Client: How does a binder grip a surface that mixes opposite charges, small hydrophobic patches and exposed backbone? That is the problem at this site on a four helix bundle protein from Alcanivorax.

The target sequence is: MQVKGRACCKEVKSLARRYQNLRVWQAAMEMAEAAYGVVTHFPDSERFGLVQQMQRSALSVPSNIAEGYGRGGDVEFRRFLRIARGSLFELETQLIVAERLGYGSRADLEPLIEKVFALLSGMLRKLEGA

The starting nanobody is: QVQLVESGGGMVQPGGSLRLSCAASGFTFNDEAMSWVRRAPGKGPEWVSTILFTGRFKDYADSVKGRFTISRDNAKNTLYLQMNSLKPEDTALYYCAKGGEFRVYDFDYWGQGTQVTVSS

This is the structural model for those sequences.
């Protein structure tokens, strides 16, 4: 049985910032956590190379979403969403490099990356259509 | 069409335990944030817990932290709430809720709810 929801639950967690309610930010946070998990399997020789680069790219995605939200206005939000998307392309590239070097399959992280791409695109379309 | 069907409610004494389930269909379950919301008699809806897409991130209202555990089985399209150390103030109709297209706490679909009653 389905019941169409209402915007009725105003008792959302009181400590959550409004950007934390964004689906794209939450998906980006889950992706970033997964990326940190993936890089733990890389060789020690990559500790200050690919590991560090992928951690930085992964963190940049949710960070730019939050920053764009915090600057206010749709123009700045769109700009930072596009920057976040750029970081996501960088992370995906680094993941492909890691796979080609034999450090692991991209299967664990790639679906999360794809979800963030889709959510970024949807949000950008919403803001442009407004 | 989105369907959410809660089950597992019942009557229990204070300190008891219950496990709620929510069977989901009509959408890609793995892609959605899922929540439990409850409505006590004479009160408005109260957010209880949220679990994100993969199940890695879980969040709880302060009133249930340490007693309730949210989980999901993406292979079975099922959401769970394990409720331990139940108190009379946990008495409520418990709803399974799906997050919205852009905001995870904008619940756009709800089930019919399952009643939990905690009393001596």
């Amino acid at each position: 049985m389905q019941v169409k929801g209402r915007a009725c639950c105003k008792e959302v967690k009181s400590l959550a910032r409004r950007y934390q309610n964004l689906r794209v930010w939450q998906a980006a946070m889950e992706m970033a956590e997964a990326a940190y998990g993936v890089v733990t399997h890389f060789p020690d020789s990559e500790r200050f190379g690919l590991v560090q680069q992928m951690q930085r790219s992964a963190l940049s995605v949710p960070s730019n979403i939050a920053e764009g939200y915090g600057r206010g206005g749709d123009v700045e939000f769109r700009r930072f969403l596009r920057i976040a998307r750029g970081s996501l392309f960088e992370l995906e590239t680094q993941l492909i490099v890691a796979e080609r070097l034999g450090y692991g399959s991209r299967a664990d992280l790639e679906p999360l990356i794809e979800k963030v791409f889709a959510l970024l695109s949807g949000m950008l379309r919403k803001l442009e259509g407004a | 069409q989105v369907q959410l069907v809660e089950s597992g409610g019942g009557m229990v004494q204070p300190g008891g335990s219950l496990r709620l389930s929510c069977a989901a269909s009509g959408f890609t379950f793995n892609d959605e944030a899922m929540s439990w919301v409850r409505r006590a008699p004479g009160k408005g809806p109260e957010w209880v817990s949220t679990i994100l897409f993969t199940g890695r991130f879980k969040d709880y209202a302060d009133s249930v932290k340490g007693r309730f555990t949210i989980s999901r089985d993406n292979a079975k399209n099922t959401l769970y709430l394990q409720m331990n150390s139940l108190k009379p103030e946990d008495t409520a109709l418990y709803y399974c809720a799906k997050g919205g297209e852009f905001r995870v706490y904008d619940f756009d679909y709800w089930g019919q709810g399952t009643q939990v009653t905690v009393s001596s």

Consultant: It has to match both shape and polarity. All structures and binding outcomes here are computed, and none is measured. Numbering runs sequentially along each chain, without an antibody scheme, and each mutant is compared with the current lead, initially your starting nanobody.

Client: In the binder's CDR2, F53 rests against target R23, A27, E30 and K115. Would you tag F53->D as better, worse or a tie?

Consultant: Worse, by prediction, with no reliable bound arrangement. The ring probably covers A27 and the hydrocarbon stems of the charged residues. Aspartate would remove that cover and bring negative charge near target E30.

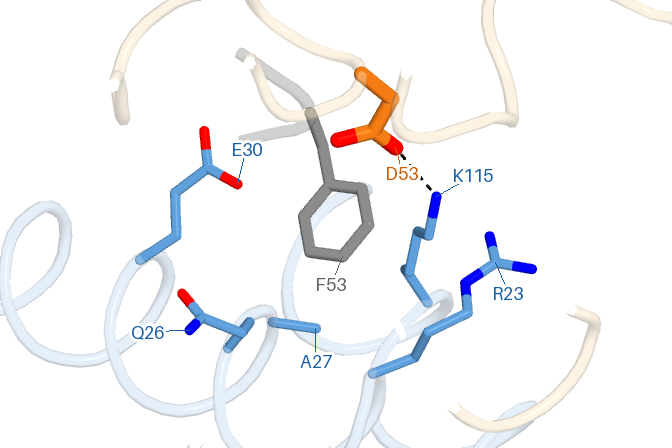
F53->D is shown near target R23, A27, E30 and K115, with the old side chain gray, the new one orange and target residues blue. Each close-up shows one of several predicted models, with close polar atoms joined by dashes; only those that persist from model to model count as bonds in the text.

Client: Binder R56 grazes target E30, E33 and A34, while E101 in CDR3 has a backbone hydrogen bond to target R23. Would R56->H/E101->W bind weaker or stronger?

Consultant: Weaker, the prediction says, and no convincing complex forms. Losing positive charge beside the glutamates could hurt, as could tryptophan's bulk, but the two effects cannot be separated.

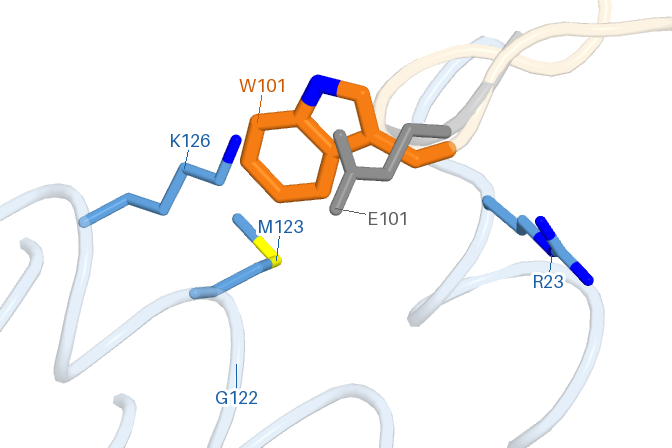
E101->W is shown beside target R23, G122, M123 and K126.

Client: Is F53->L favourable or unfavourable, replacing the ring that lies between target R23 and K115?

Consultant: Unfavourable in the model, with no dependable placement. Leucine keeps the hydrophobic character, so this patch seems to need phenylalanine's size or flat face too.

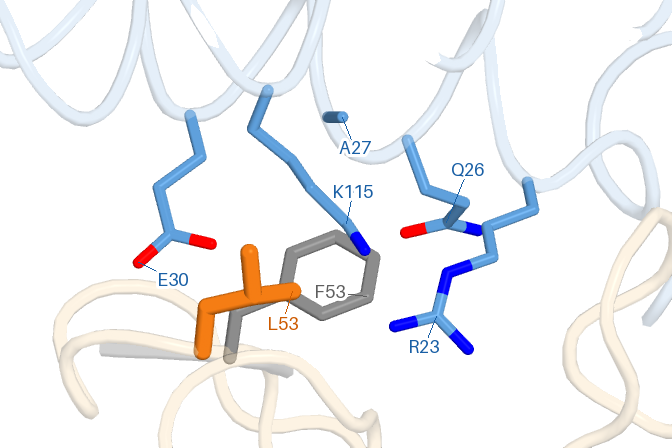
F53->L is shown among target R23, Q26, A27, E30 and K115.

Client: Binder V104 pairs backbones with target N21 and touches N21, R23 and Q26. Frankly, is V104->P bad news?

Consultant: Yes, predicted binding suffers, and the docking is uncertain. Proline lacks an amide hydrogen and restricts the backbone, either of which could spoil that pairing.

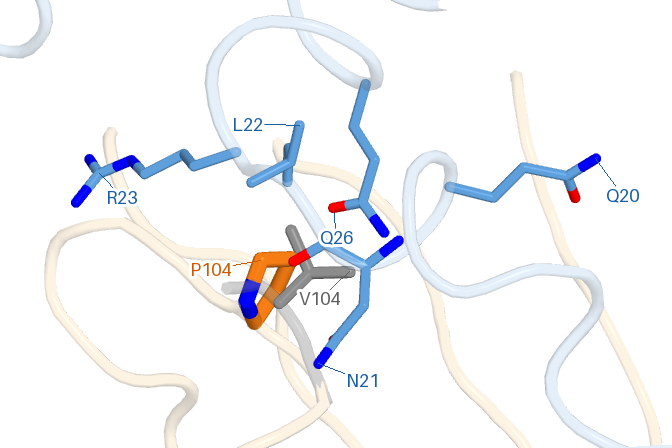
V104->P is shown with target Q20, N21, L22, R23 and Q26.

Client: Binder F57 brushes target E30. Binder F102 pairs backbones with target R23 and lies against G122, M123 and K126. Does F57->Y/F102->A disrupt association?

Consultant: Yes, modelled association is disrupted, leaving no trustworthy contacts to inspect. Alanine may be too small to cover that patch, although the tyrosine could also contribute.

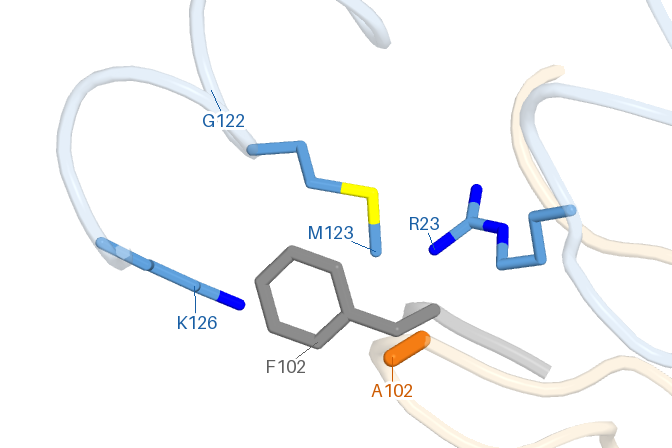
F102->A is shown near target R23, G122, M123 and K126.

Client: F53->Y/R103->S alters the ring over target A27, plus an arginine that touches target N21 and sits near the like charge of K126. Better, worse or tie?

Consultant: Worse, as computed, with no settled binding geometry. Any relief of repulsion seems outweighed, perhaps by a poorly accommodated hydroxyl at 53 or lost packing at 103.

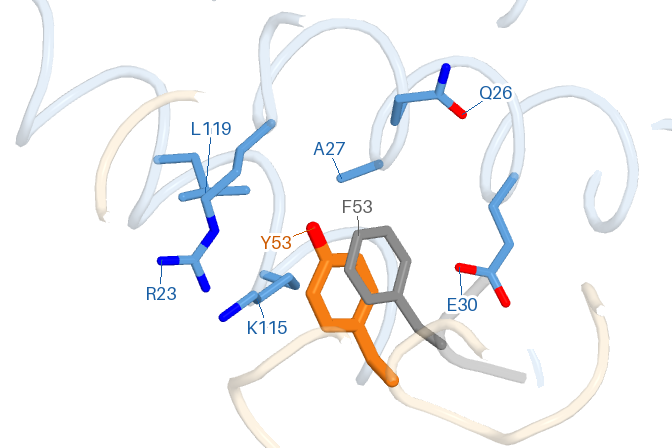
F53->Y is shown among target R23, A27, E30, K115 and L119.

Client: E101->Q/V104->S changes residues with backbone hydrogen bonds to target R23 and N21, respectively. Weaker or stronger?

Consultant: Weaker is the expectation, and no clear complex emerges. Serine can still make backbone bonds, so valine's nonpolar branches may matter, though the lost charge at 101 is another candidate.

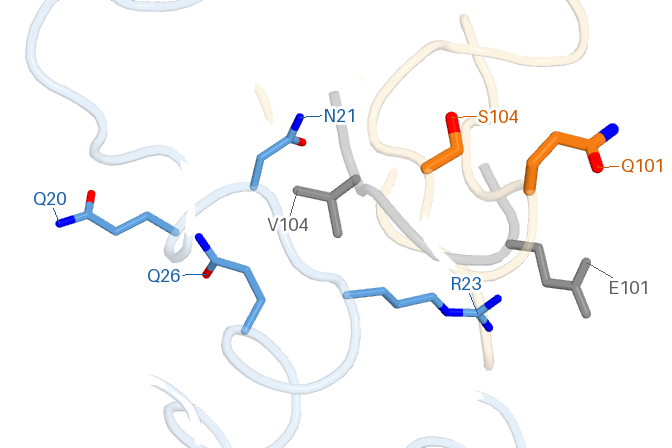
V104->S/E101->Q is laid onto the earlier design's pose near target Q20, N21, R23 and Q26.

Client: F102->I replaces the ring against target G122, M123 and K126. Favourable or unfavourable?

Consultant: Neither; it looks neutral in the prediction, so the current lead stays. Isoleucine keeps the R23 backbone pairing and K126 contact but loses G122 and M123. Elsewhere, a backbone bond to target K115 shifts from binder D31 to N30, and binder E101 and Y109 lose contacts. A sizeable hydrophobic residue apparently suffices at 102.

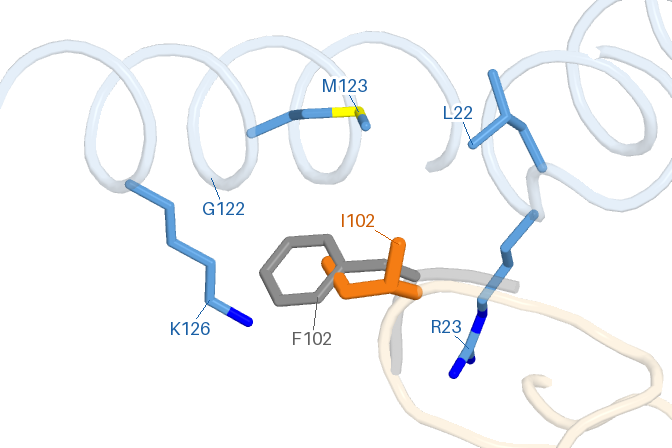
F102->I is shown with target L22, R23, G122, M123 and K126.

Client: Binder R56 skims target E30, E33 and A34, while binder Y105 touches target V12 and N21, with a backbone bond to the latter. Honestly, is R56->E/Y105->Q bad news?

Consultant: Yes, binding is predicted to suffer, and the binder has no reliable position. Repulsion between glutamates and lost aromatic packing are both plausible causes.

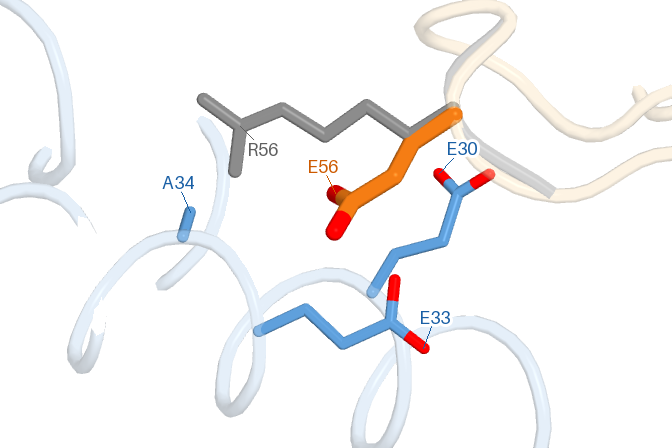
R56->E is laid onto the earlier design's pose beside target E30, E33 and A34.

Client: Binder L52 sits against target Q26 and E30, and binder D106 just reaches target N21. Does L52->Y/D106->T disrupt association?

Consultant: No, predicted association is promoted, and this mutant becomes the current lead. Y52 touches and hydrogen-bonds to Q26, while T106 only grazes target C9 and N21. Target V12 now meets binder P45 instead of Y105. The new hydrogen bond may help, but this pair alone cannot assign credit.

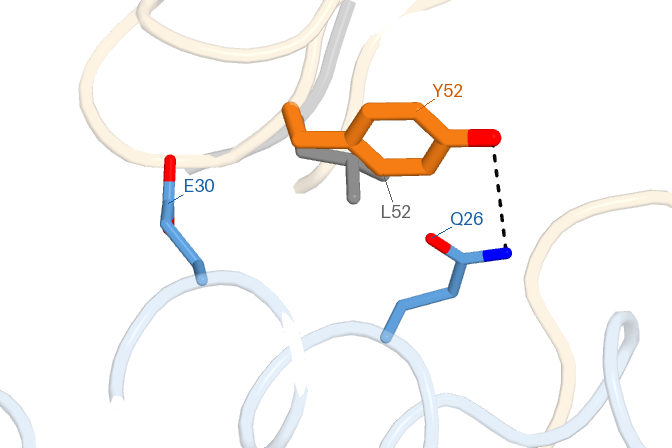
L52->Y is shown beside target Q26 and E30.

Client: In the current lead, F57 lies against target M29, E30 and E33. Is F57->N better, worse or a tie?

Consultant: Far better, by prediction, and it is carried forward. N57 hydrogen-bonds to E33. Elsewhere, binder D108 pairs backbones with target G5, and binder W47 takes over the V12 contact. A small hydrogen-bond donor probably suits this acidic surface better than a bulky ring.

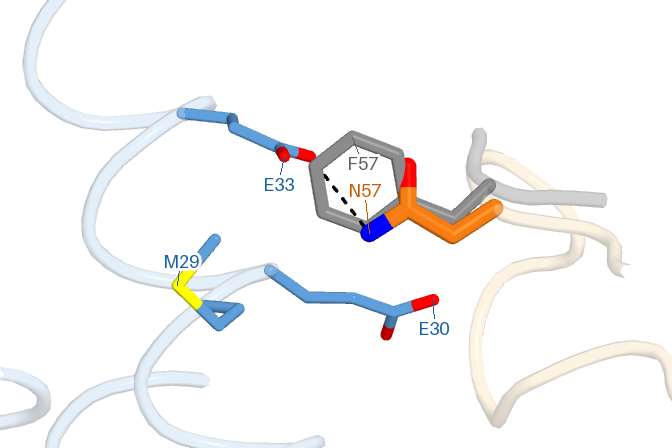
F57->N is shown beside target M29, E30 and E33.

Client: Binder F102 still covers target G122, M123 and K126, and binder Y105 now touches target L15 and N21. Would F102->E/Y105->S bind weaker or stronger?

Consultant: Far weaker in the model, with no credible bound structure. Both changes remove large nonpolar surfaces, and any attraction between glutamate and K126 apparently cannot compensate.

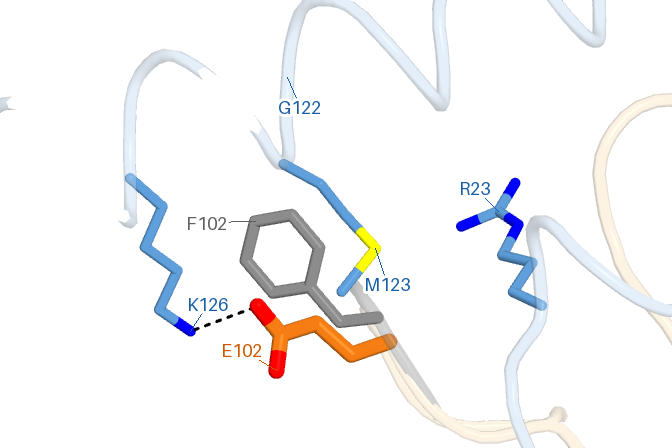
F102->E is shown near target R23, G122, M123 and K126.

Client: Binder V104 retains its backbone pairing with target N21 and nestles against N21 and R23. Is V104->Q favourable or unfavourable?

Consultant: Strongly unfavourable, as computed, and the interface is unresolved. Together with the proline and serine mutants, this suggests that a compact, branched hydrophobic side chain helps seat the backbone.

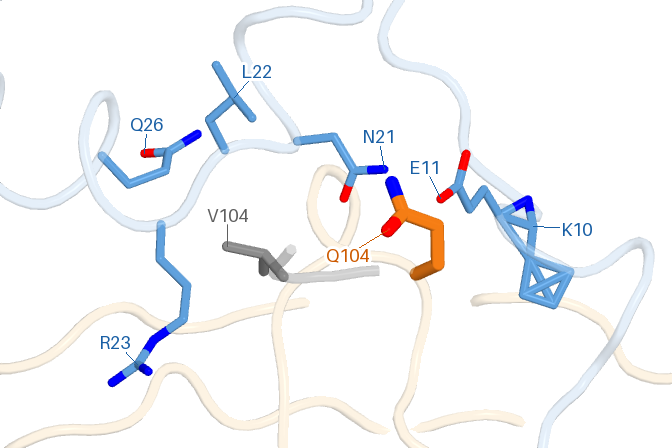
V104->Q is laid onto the earlier design's pose near target N21, L22, R23 and Q26.

Client: Binder D59 has no lasting contact with the target. Plainly, is D59->Y bad news?

Consultant: Yes, predicted binding suffers greatly. Tyrosine finds no steady contact either. Binder Y109 loses target K4, yet binder Y52 and N57 gain hydrogen bonds to target Q26 and E30, respectively. The contacts do not explain so large a drop.

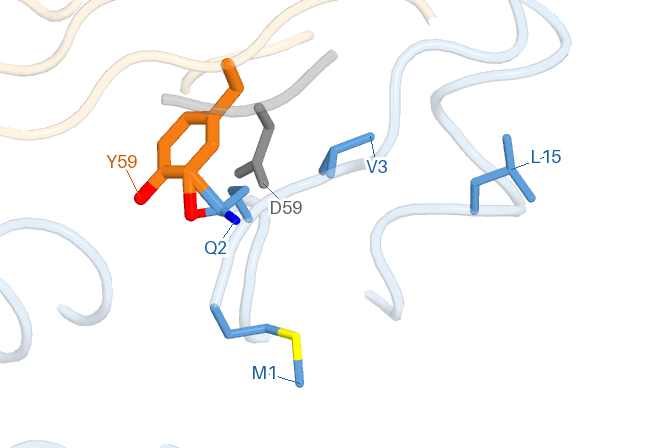
D59->Y is shown with target M1, Q2, V3 and L15.

Client: Binder T106 lightly brushes target R6 and A7. Does T106->D, restoring the starting residue, disrupt association?

Consultant: No, modelled association is promoted, making this the current lead. D106 only skims target R6, A7 and N21. Binder V104 regains target Q26, while binder D108 and Y109 lose target G5 and K4. Attraction to R6 might help, but the contacts give no firm explanation. The result hints that Y52 drove the earlier paired gain, although position 57 has changed since.

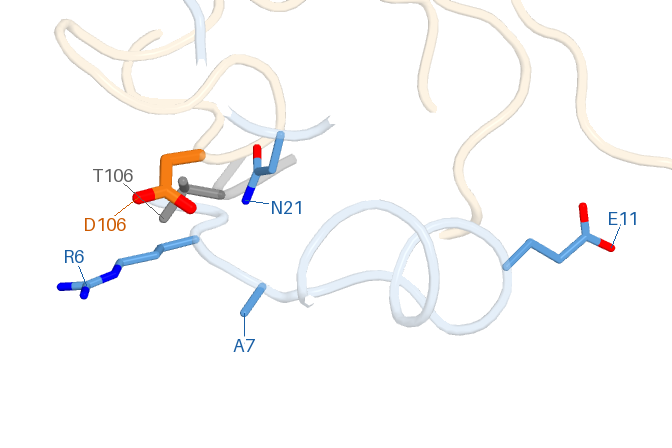
T106->D is shown near target R6, A7, E11 and N21.

Client: Which design is best overall?

Consultant: The current lead, which differs from the start by L52->Y/F57->N. It is predicted to bind far better than the start, with a confidently modelled interface.

Its sequence is: QVQLVESGGGMVQPGGSLRLSCAASGFTFNDEAMSWVRRAPGKGPEWVSTIYFTGRNKDYADSVKGRFTISRDNAKNTLYLQMNSLKPEDTALYYCAKGGEFRVYDFDYWGQGTQVTVSS

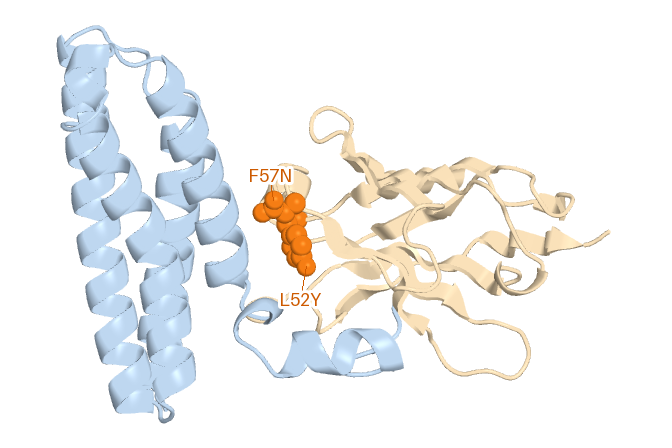
The whole final complex is shown with the target pale blue, the binder pale orange and side chains that differ from the start as orange spheres.

Client: What does this target want from a binder?

Consultant: The predictions favour a CDR3 that pairs backbones with target R23 and N21, using a sizeable hydrophobic residue at 102, phenylalanine or isoleucine, and a compact valine at 104. Tyrosine at 105 looks useful, though it is changed only in pairs. In CDR2, they favour phenylalanine at 53, probably tyrosine at 52 against target Q26, and asparagine at 57 bonding to target E33.

Around that core, binder D31 and E32 form salt bridges with target K115 and R23, while framework P45, W47 and W110 meet the target's N-terminal segment. No mutant tests those positions directly.

The predictions also favour keeping aspartate at 59 and 106, despite little direct contact. They argue against aspartate or leucine at 53, proline or polar residues at 104, a bulky ring at 57, and stripping the nonpolar surface from 102 and 105 together.